# Design review: a minibinder for dTDP-4-dehydrorhamnose 3,5-epimerase

Target, the Mycobacteriales epimerase or possibly one domain of it: MGYAARFYPQEWDNGELYAAEPYSGIDWPLTDDEAAVAIGDWTDTGDLSFLRKHPGAPAAVKEWPGPFCIRIIAPDGLEVPYLV

Starting binder, 93 residues: HNYNIEYRSGVFRVRPGRYVFIMQARFEAESLEEQRELRDEIEAELRRRMRKLLPDAPIKTSLQLLRRKSGNIVATLSVNAVINEEEAERVLQ

Backbone model:
Amino acid sequence: MGYAARFYPQEWDNGELYAAEPYSGIDWPLTDDEAAVAIGDWTDTGDLSFLRKHPGAPAAVKEWPGPFCIRIIAPDGLEVPYLV
Amino acid sequence: HNYNIEYRSGVFRVRPGRYVFIMQARFEAESLEEQRELRDEIEAELRRRMRKLLPDAPIKTSLQLLRRKSGNIVATLSVNAVINEEEAERVLQ
């Protein structure tokens, strides 16, 4: 019922990046304070990539070699968008 | 086509006096070409609504695409703005 980071591995196809099927966003929990800091940093940089280094991030997230995006999922399910 | 477009919005408080307002549309298309056509129209509408609420705030957009096993494309299109306390109160009305 709290905030989470969600990692989407992606692949490139015909000029667009997609989350690949079988689709499975990889989530890990964030505290309210961690989420507020992350959203604040995102409004400054437009980038949430630093969340890959968060201690709660699974190894699959930390080790992903390809394109990806990360979003923050609010308790009500609204996704904070990744900006380029 | 008659498309089901799911609209959501929300305000996130980053810190006192600094908020993010997000307007989001989720829709499904049968191909890349169809989603490109739909997203341009939907983005224009979201930008129009956001500009009406927030005439001076810089608007940023994002797009996420998910490909279902069927081949259909689920698109989540968002527009967002960093806003102050007064603006946050206004959009929450």
């Amino acid at each position: 019922m709290g905030y989470a980071a969600r990692f989407y591995p992606q692949e490139w196809d015909n000029g667009e990046l997609y989350a690949a099927e079988p689709y499975s966003g990889i989530d890990w929990p964030l505290t309210d304070d961690e989420a507020a800091v992350a959203i604040g940093d995102w409004t400054d940089t437009g980038d949430l990539s630093f969340l890959r280094k968060h201690p709660g991030a699974p190894a699959a997230v930390k080790e992903w070699p390809g394109p990806f995006c990360i979003r923050i999922i609010a308790p009500d399910g609204l996704e904070v968008p990744y900006l380029v | 086509h008659n498309y089901n477009i799911e609209y959501r919005s929300g305000v996130f408080r980053v810190r006192p006096g600094r908020y993010v307002f997000i307007m989001q549309a989720r829709f499904e298309a049968e191909s890349l070409e169809e989603q490109r056509e739909l997203r341009d129209e939907i983005e224009a509408e979201l930008r129009r609504r956001m500009r009406k609420l927030l005439p001076d705030a810089p608007i940023k957009t994002s797009l996420q695409l998910l490909r279902r096993k069927s081949g259909n494309i689920v698109a989540t299109l968002s527009v967002n703005a960093v806003i102050n306390e007064e603006e946050a109160e206004r959009v929450l009305q």

The site spans target strands carrying Y8, E16 to A20, C69, R71 and L78 to P81, a helix carrying I39, W42, T43 and D44, and loop residues including E21 and D76. All structures and binding effects here are computed, and none has been tested experimentally.

Each variant is built on and compared with the reference, the best design so far. The first reference is the starting binder, which has no reliably predicted pose. Below, residues belong to the binder unless marked as the target's.

## 1. R18->H + L65->N

For R18->H + L65->N, we'd expect weaker binding than the reference's. Strand 2 gives up a charge and strand 3 a hydrophobic side chain, but neither design docks reliably, so contacts cannot explain the difference. Both mutations are dropped.

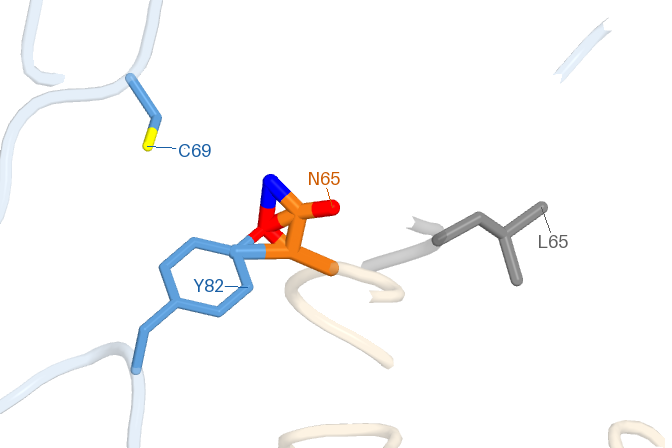
L65->N near target C69 and Y82, with the old binder laid onto the new pose, the old side chain gray, the new orange and target residues blue. Each close-up shows one of several predicted models, with close polar atoms joined by dashes; some don't hold up in repeat predictions, and the text doesn't count them.

## 2. R36->Y + Q64->F

The R36->Y + Q64->F variant is a stronger predicted binder and becomes the reference. A defined pose appears: Y36 on helix 1 hydrogen-bonds to target E16, and F64 on strand 3 nestles among target Y8, A19, C69 and R71. The phenyl ring plausibly anchors this patch better than a polar amide, though neither mutation is tested alone.

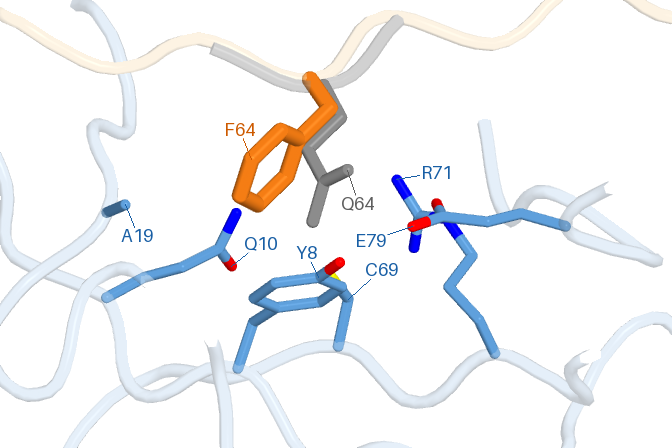
Q64->F among target Y8, A19, C69 and R71.

## 3. F12->R + S62->R + F64->W

With F12->R + S62->R + F64->W, predicted affinity decreases, and the reference stays. Beforehand, F12 on strand 1 covers target A74, L78 and V80, S62 meets target L83, and F64 occupies its patch. Afterward the pose is uncertain. Charge against a hydrophobic surface or excess bulk on strand 3 could be responsible.

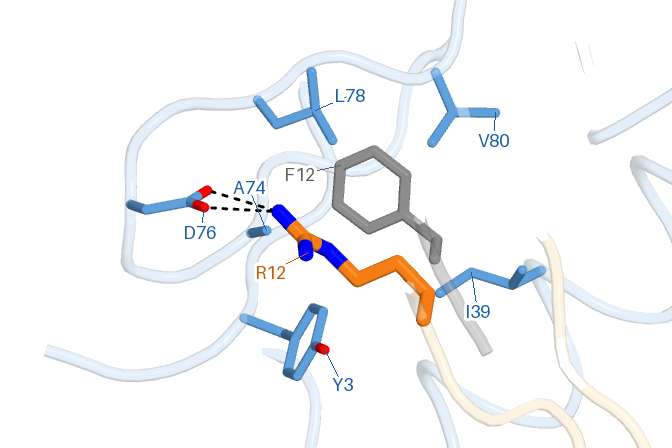
F12->R beside target A74, L78 and V80.

## 4. I42->A

I42->A is worth a look, because it improves modeled binding. This helix 1 position makes no lasting target contact in either form, yet R67 gains backbone hydrogen bonds with target A19 and E21, and R68 meets target E21. The smaller side chain may let strand 3 settle against the target's strand. A42 is kept.

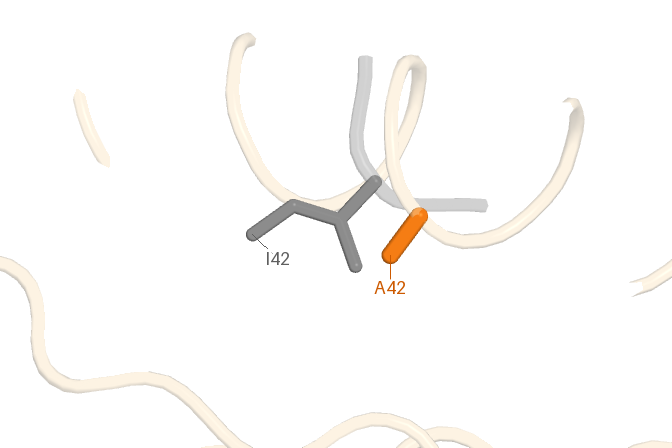
I42->A, with no target residue close enough to draw.

## 5. S62->G + L65->N

Predicted binding strength for S62->G + L65->N seems far lower than for the reference, which stands. Position 62 stays peripheral, but N65 loses the leucine's contacts with target E16 and Y18 and its backbone bond to target A19. F64 also leaves most of its patch. Glycine and asparagine both favor strands poorly, which may unsettle the pairing.

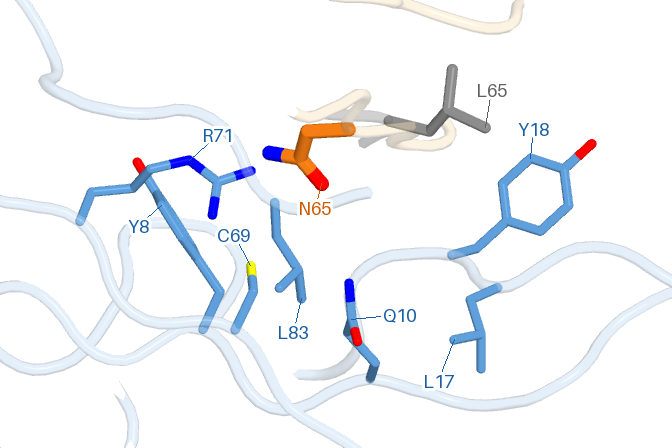
L65->N with target Y8, Q10, Y18, C69 and R71.

## 6. R39->E + F64->Y + L66->F

For R39->E + F64->Y + L66->F, we'd expect much weaker binding, so none is kept. In the reference, R39 forms a salt bridge with target E16, while F64 and L66 both touch target A19. The variant cannot be placed reliably. Charge repulsion at 39, a buried hydroxyl at 64 and crowding at 66 are all possible causes.

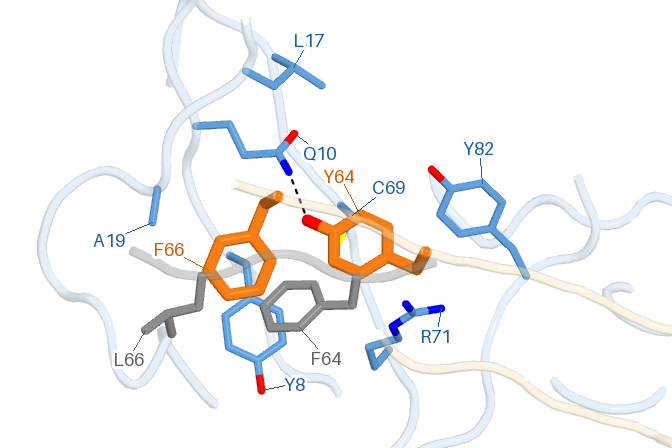
F64->Y + L66->F near target Y8, A19, C69 and R71.

## 7. R8->Y + I22->Y

The R8->Y + I22->Y variant, set against the reference, is an equivalent binder in the model and is not adopted. Position 8 releases target L78, and position 22 keeps target P81 but loses target V80. F12 also sheds contacts, while V20 and N80 reach target L83, so gains may offset losses.

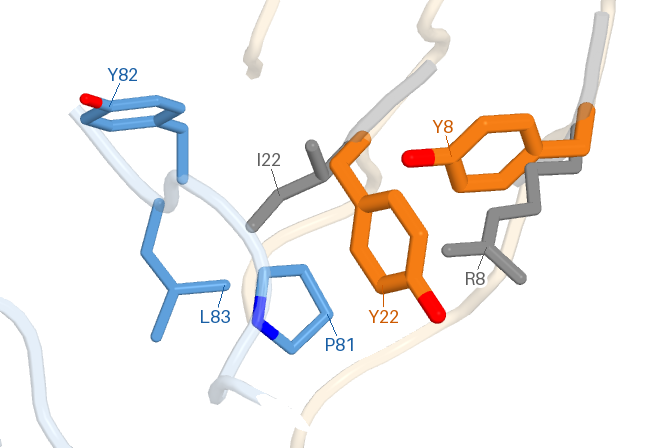
I22->Y + R8->Y with target P81, Y82 and L83, the old binder laid onto the new pose.

## 8. V14->S + L66->K

As a result of V14->S + L66->K, computed affinity decreases, and both are dropped. S14 retains target I39 but not target G40. K66 only grazes target A19, where leucine sits firmly, and K69 loses its hold on target E21 and P22. These losses suggest a disturbance around strand 3, without isolating the lysine mutation.

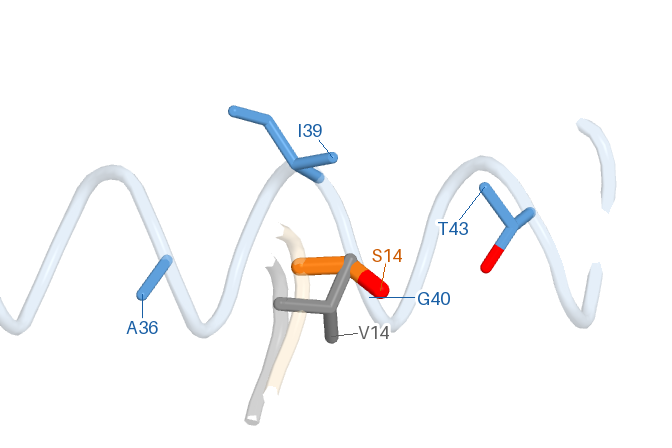
V14->S beside target I39 and G40.

## 9. Q24->Y + K60->S

Q24->Y + K60->S impairs predicted binding, leaving the reference in place. Y24 on strand 2 still lies against target L78 but lacks the glutamine's hydrogen bond to the backbone of target E79, which may explain part of the loss. Position 60 makes only glancing contact either way. R67 and R68 also lose contacts with target E21.

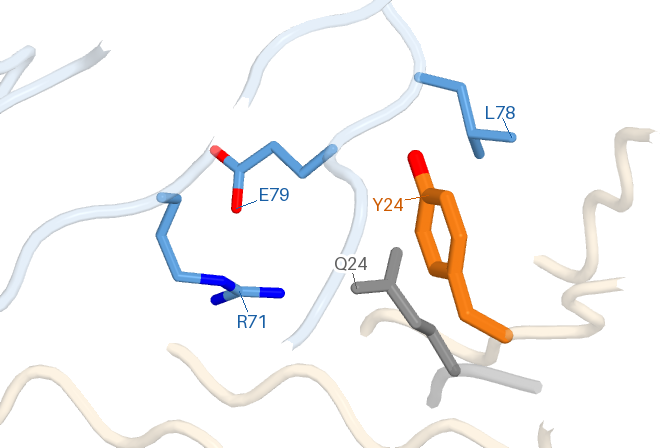
Q24->Y near target R71, L78 and E79.

## 10. S9->V + N80->Y

Modeled binding for S9->V + N80->Y seems stronger than for the reference, and both carry forward. On strand 4, N80 touches target W42, whereas the broader Y80 spans target W42 and T43. Position 9 merely brushes target L78 in both forms. R8 gains a salt bridge with target D76, so changes on strand 1 may contribute too.

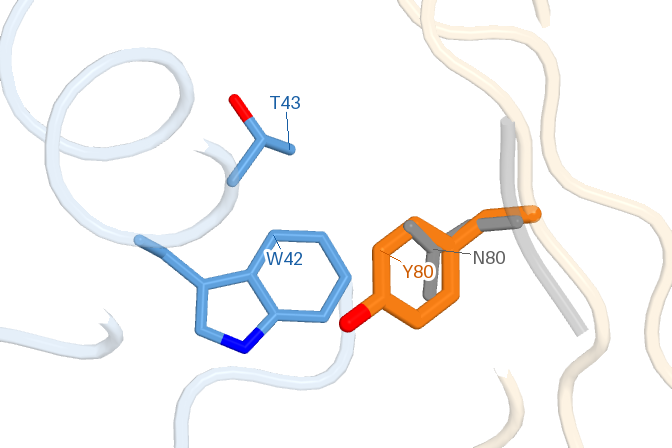
N80->Y beside target W42 and T43.

## 11. R18->A + L32->A

For R18->A + L32->A, we'd expect binding on par with the reference, which stays. The alanines remove R18's salt bridge with target D44 and L32's light contact with target N14 and Y18. Either these add little, or a new hydrogen bond from K60 to the backbone of target T43 compensates.

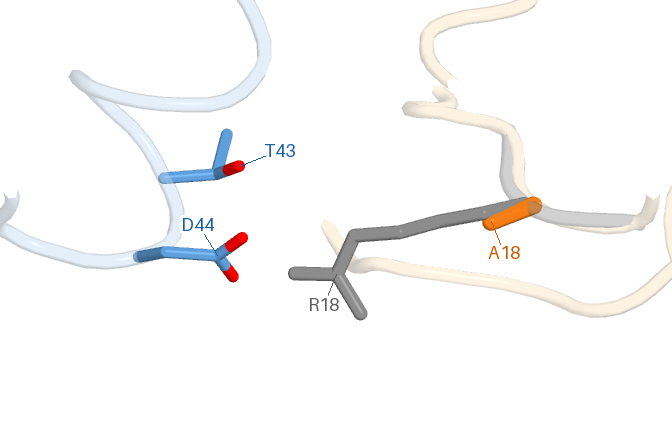
R18->A near target T43 and D44.

## 12. L66->E

The L66->E variant is predicted to bind about as well as the reference and is set aside. Leucine rests on target A19, while glutamate only skims target Y8 and A19. Hydrophobic contact here appears dispensable in this background.

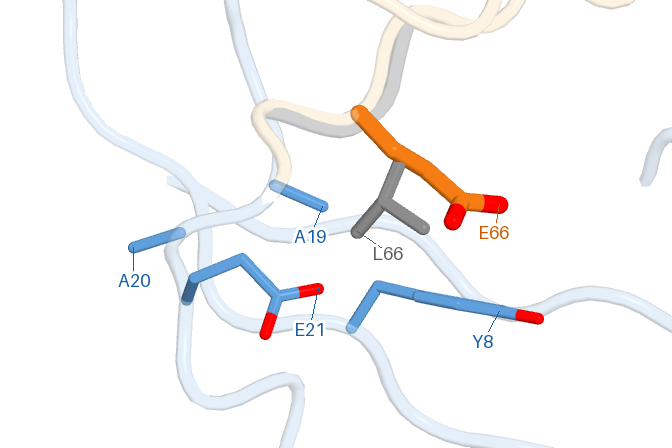
L66->E with target Y8, A19, A20 and E21.

## 13. V14->S + S62->V + L66->E

As a result of V14->S + S62->V + L66->E, predicted affinity increases, giving a new reference. S14 keeps target I39, V62 keeps target P81, and E66 sits more loosely than leucine. R13 gains a salt bridge with target D33, and R15 bonds to the backbone of target V37 and G40. Strand-favoring valine is a plausible contributor, but its effect is not isolated.

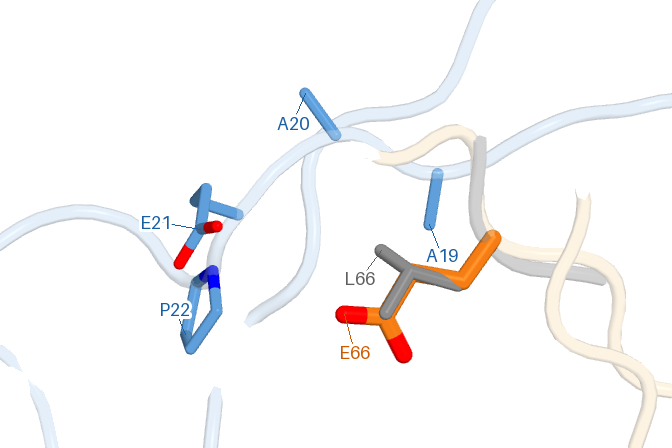
L66->E with target A19, A20, E21 and P22.

## 14. F12->L + V20->E + I73->L

F12->L + V20->E + I73->L deserves a look, because it sharply impairs modeled binding. L12 retains target I39 and V80 but loses the ring's reach to target Y3, A74 and L78. E20 hydrogen-bonds to target T43 yet brings charge beside target I39, and L73 loosens from target Y18. Poorer hydrophobic coverage is a likely cause. The reference stands.

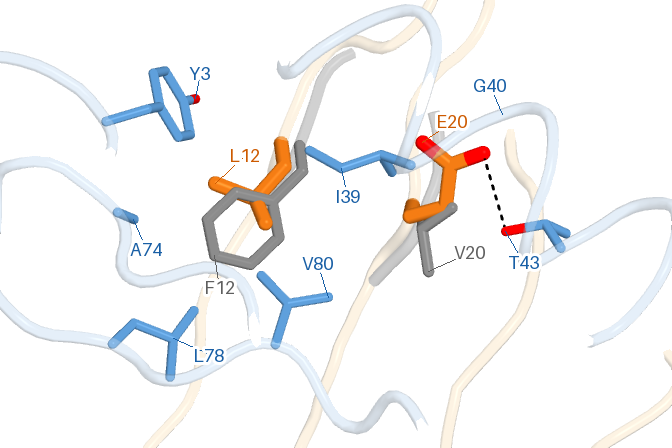
F12->L + V20->E among target Y3, I39, T43, A74, L78 and V80.

## 15. L32->R + Y36->R + S78->D

Predicted binding strength for L32->R + Y36->R + S78->D seems higher, making this the reference. Two marginal contacts become salt bridges, R32 with target E16 and D78 with target R71, while R36 makes no stable contact. R39 loses its bridge to target E16, and R26 gains one to target E21. Better charge pairing probably helps, though the credit cannot be divided.

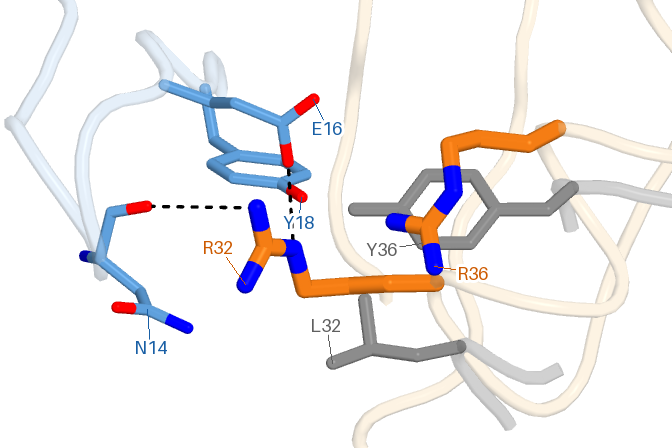
L32->R + Y36->R near target N14, E16 and Y18.

## 16. E66->K

For E66->K, we'd expect far weaker binding, so E66 stays. Lysine exchanges contact with target A19 and E21 for a hydrogen bond to the backbone of target Y23, and R26 loses its bridge to target E21. A positive charge might seem suited to this acidic neighbor, but it may instead disturb the binder's own nearby arginines.

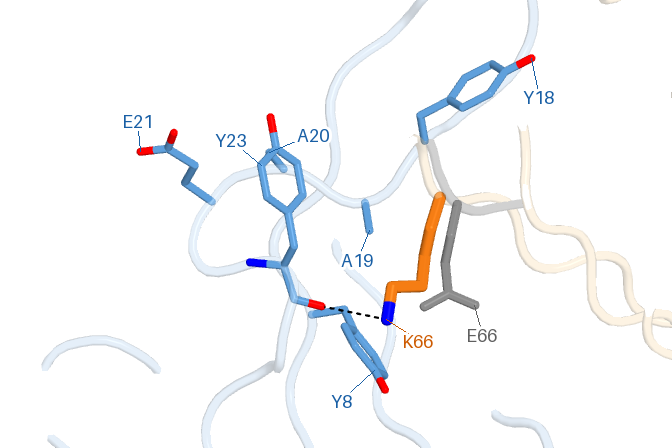
E66->K with target A19, E21 and Y23.

## 17. I22->L + R26->H + R67->F

The I22->L + R26->H + R67->F variant is a much weaker predicted binder and is dropped. Position 22 shifts from target W42 and V80 to target L78 and P81, and H26 no longer bridges to target E21. F67 keeps contact with target Y18 and A19 but forfeits the salt bridge to target D13 and hydrogen bonds to target Y18 and E21. Losing this polar network plausibly accounts for much of the decline.

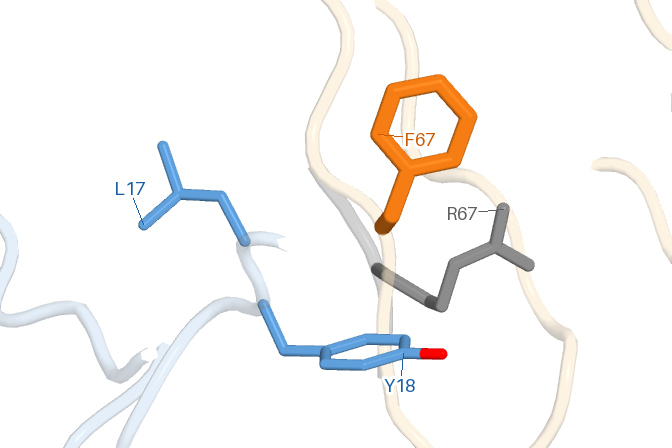
R67->F beside target L17 and Y18, the old binder laid onto the new pose.

## 18. E66->L

With E66->L, computed affinity falls steeply, and the reference stays. Leucine touches target A19 and E21 just as glutamate does, so direct contacts do not explain the result. However, R26 and V74 both lose target E21. Since leucine and glutamate are interchangeable in variant 12, E66 may matter only in the later background, perhaps by positioning R26.

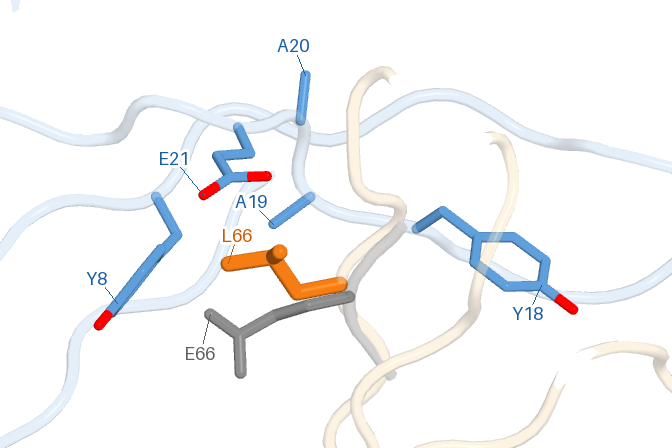
E66->L with target Y18, A19, A20 and E21.

## The resulting design

Variant 15 is the best overall, with far stronger predicted binding than the start and a confidently modeled interface. It carries S9->V + V14->S + L32->R + I42->A + S62->V + Q64->F + L66->E + S78->D + N80->Y, with position 36 back to arginine.

Final sequence: HNYNIEYRVGVFRSRPGRYVFIMQARFEAESREEQRELRDEAEAELRRRMRKLLPDAPIKTVLFLERRKSGNIVATLDVYAVINEEEAERVLQ

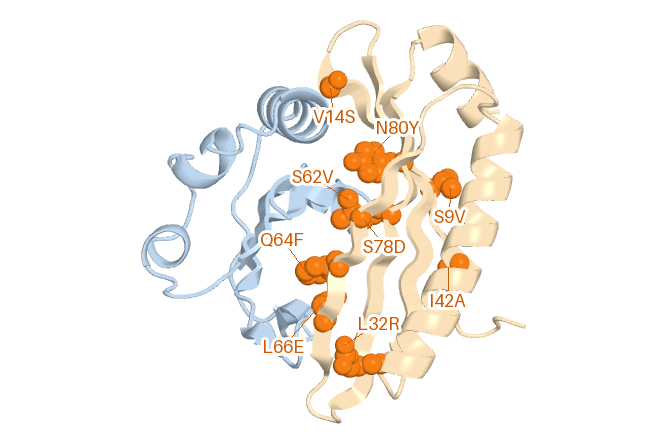
The final complex, with the target pale blue, the binder pale orange and side chains that differ from the start as orange spheres.

## What this target wants

The predictions favor a binder strand that pairs, through the backbone of L65 and R67, with target A19 and E21. Aromatic side chains cover the surrounding patches: F64 at target Y8, A19 and C69, F12 at target I39, A74, L78 and V80, and Y80 at target W42. Branched hydrophobics at 20, 22 and 62 extend that coverage, and alanine at 42 appears to help indirectly.

Around these patches, the models favor matched charges: R67 with target D13, R32 with target E16, R26 and R68 with target E21, and D78 with target R71. Q24 supplies an amide for the backbone of target E79. Once this network is present, glutamate at 66 is strongly preferred over lysine or leucine.

The predictions discourage charge at 12 or 20, replacing either anchoring phenylalanine, poor strand formers at 62 and 65, and aromatics at 24 or 67. These cautions come from combined mutations, so they are less certain than the single-mutation results at 42 and 66.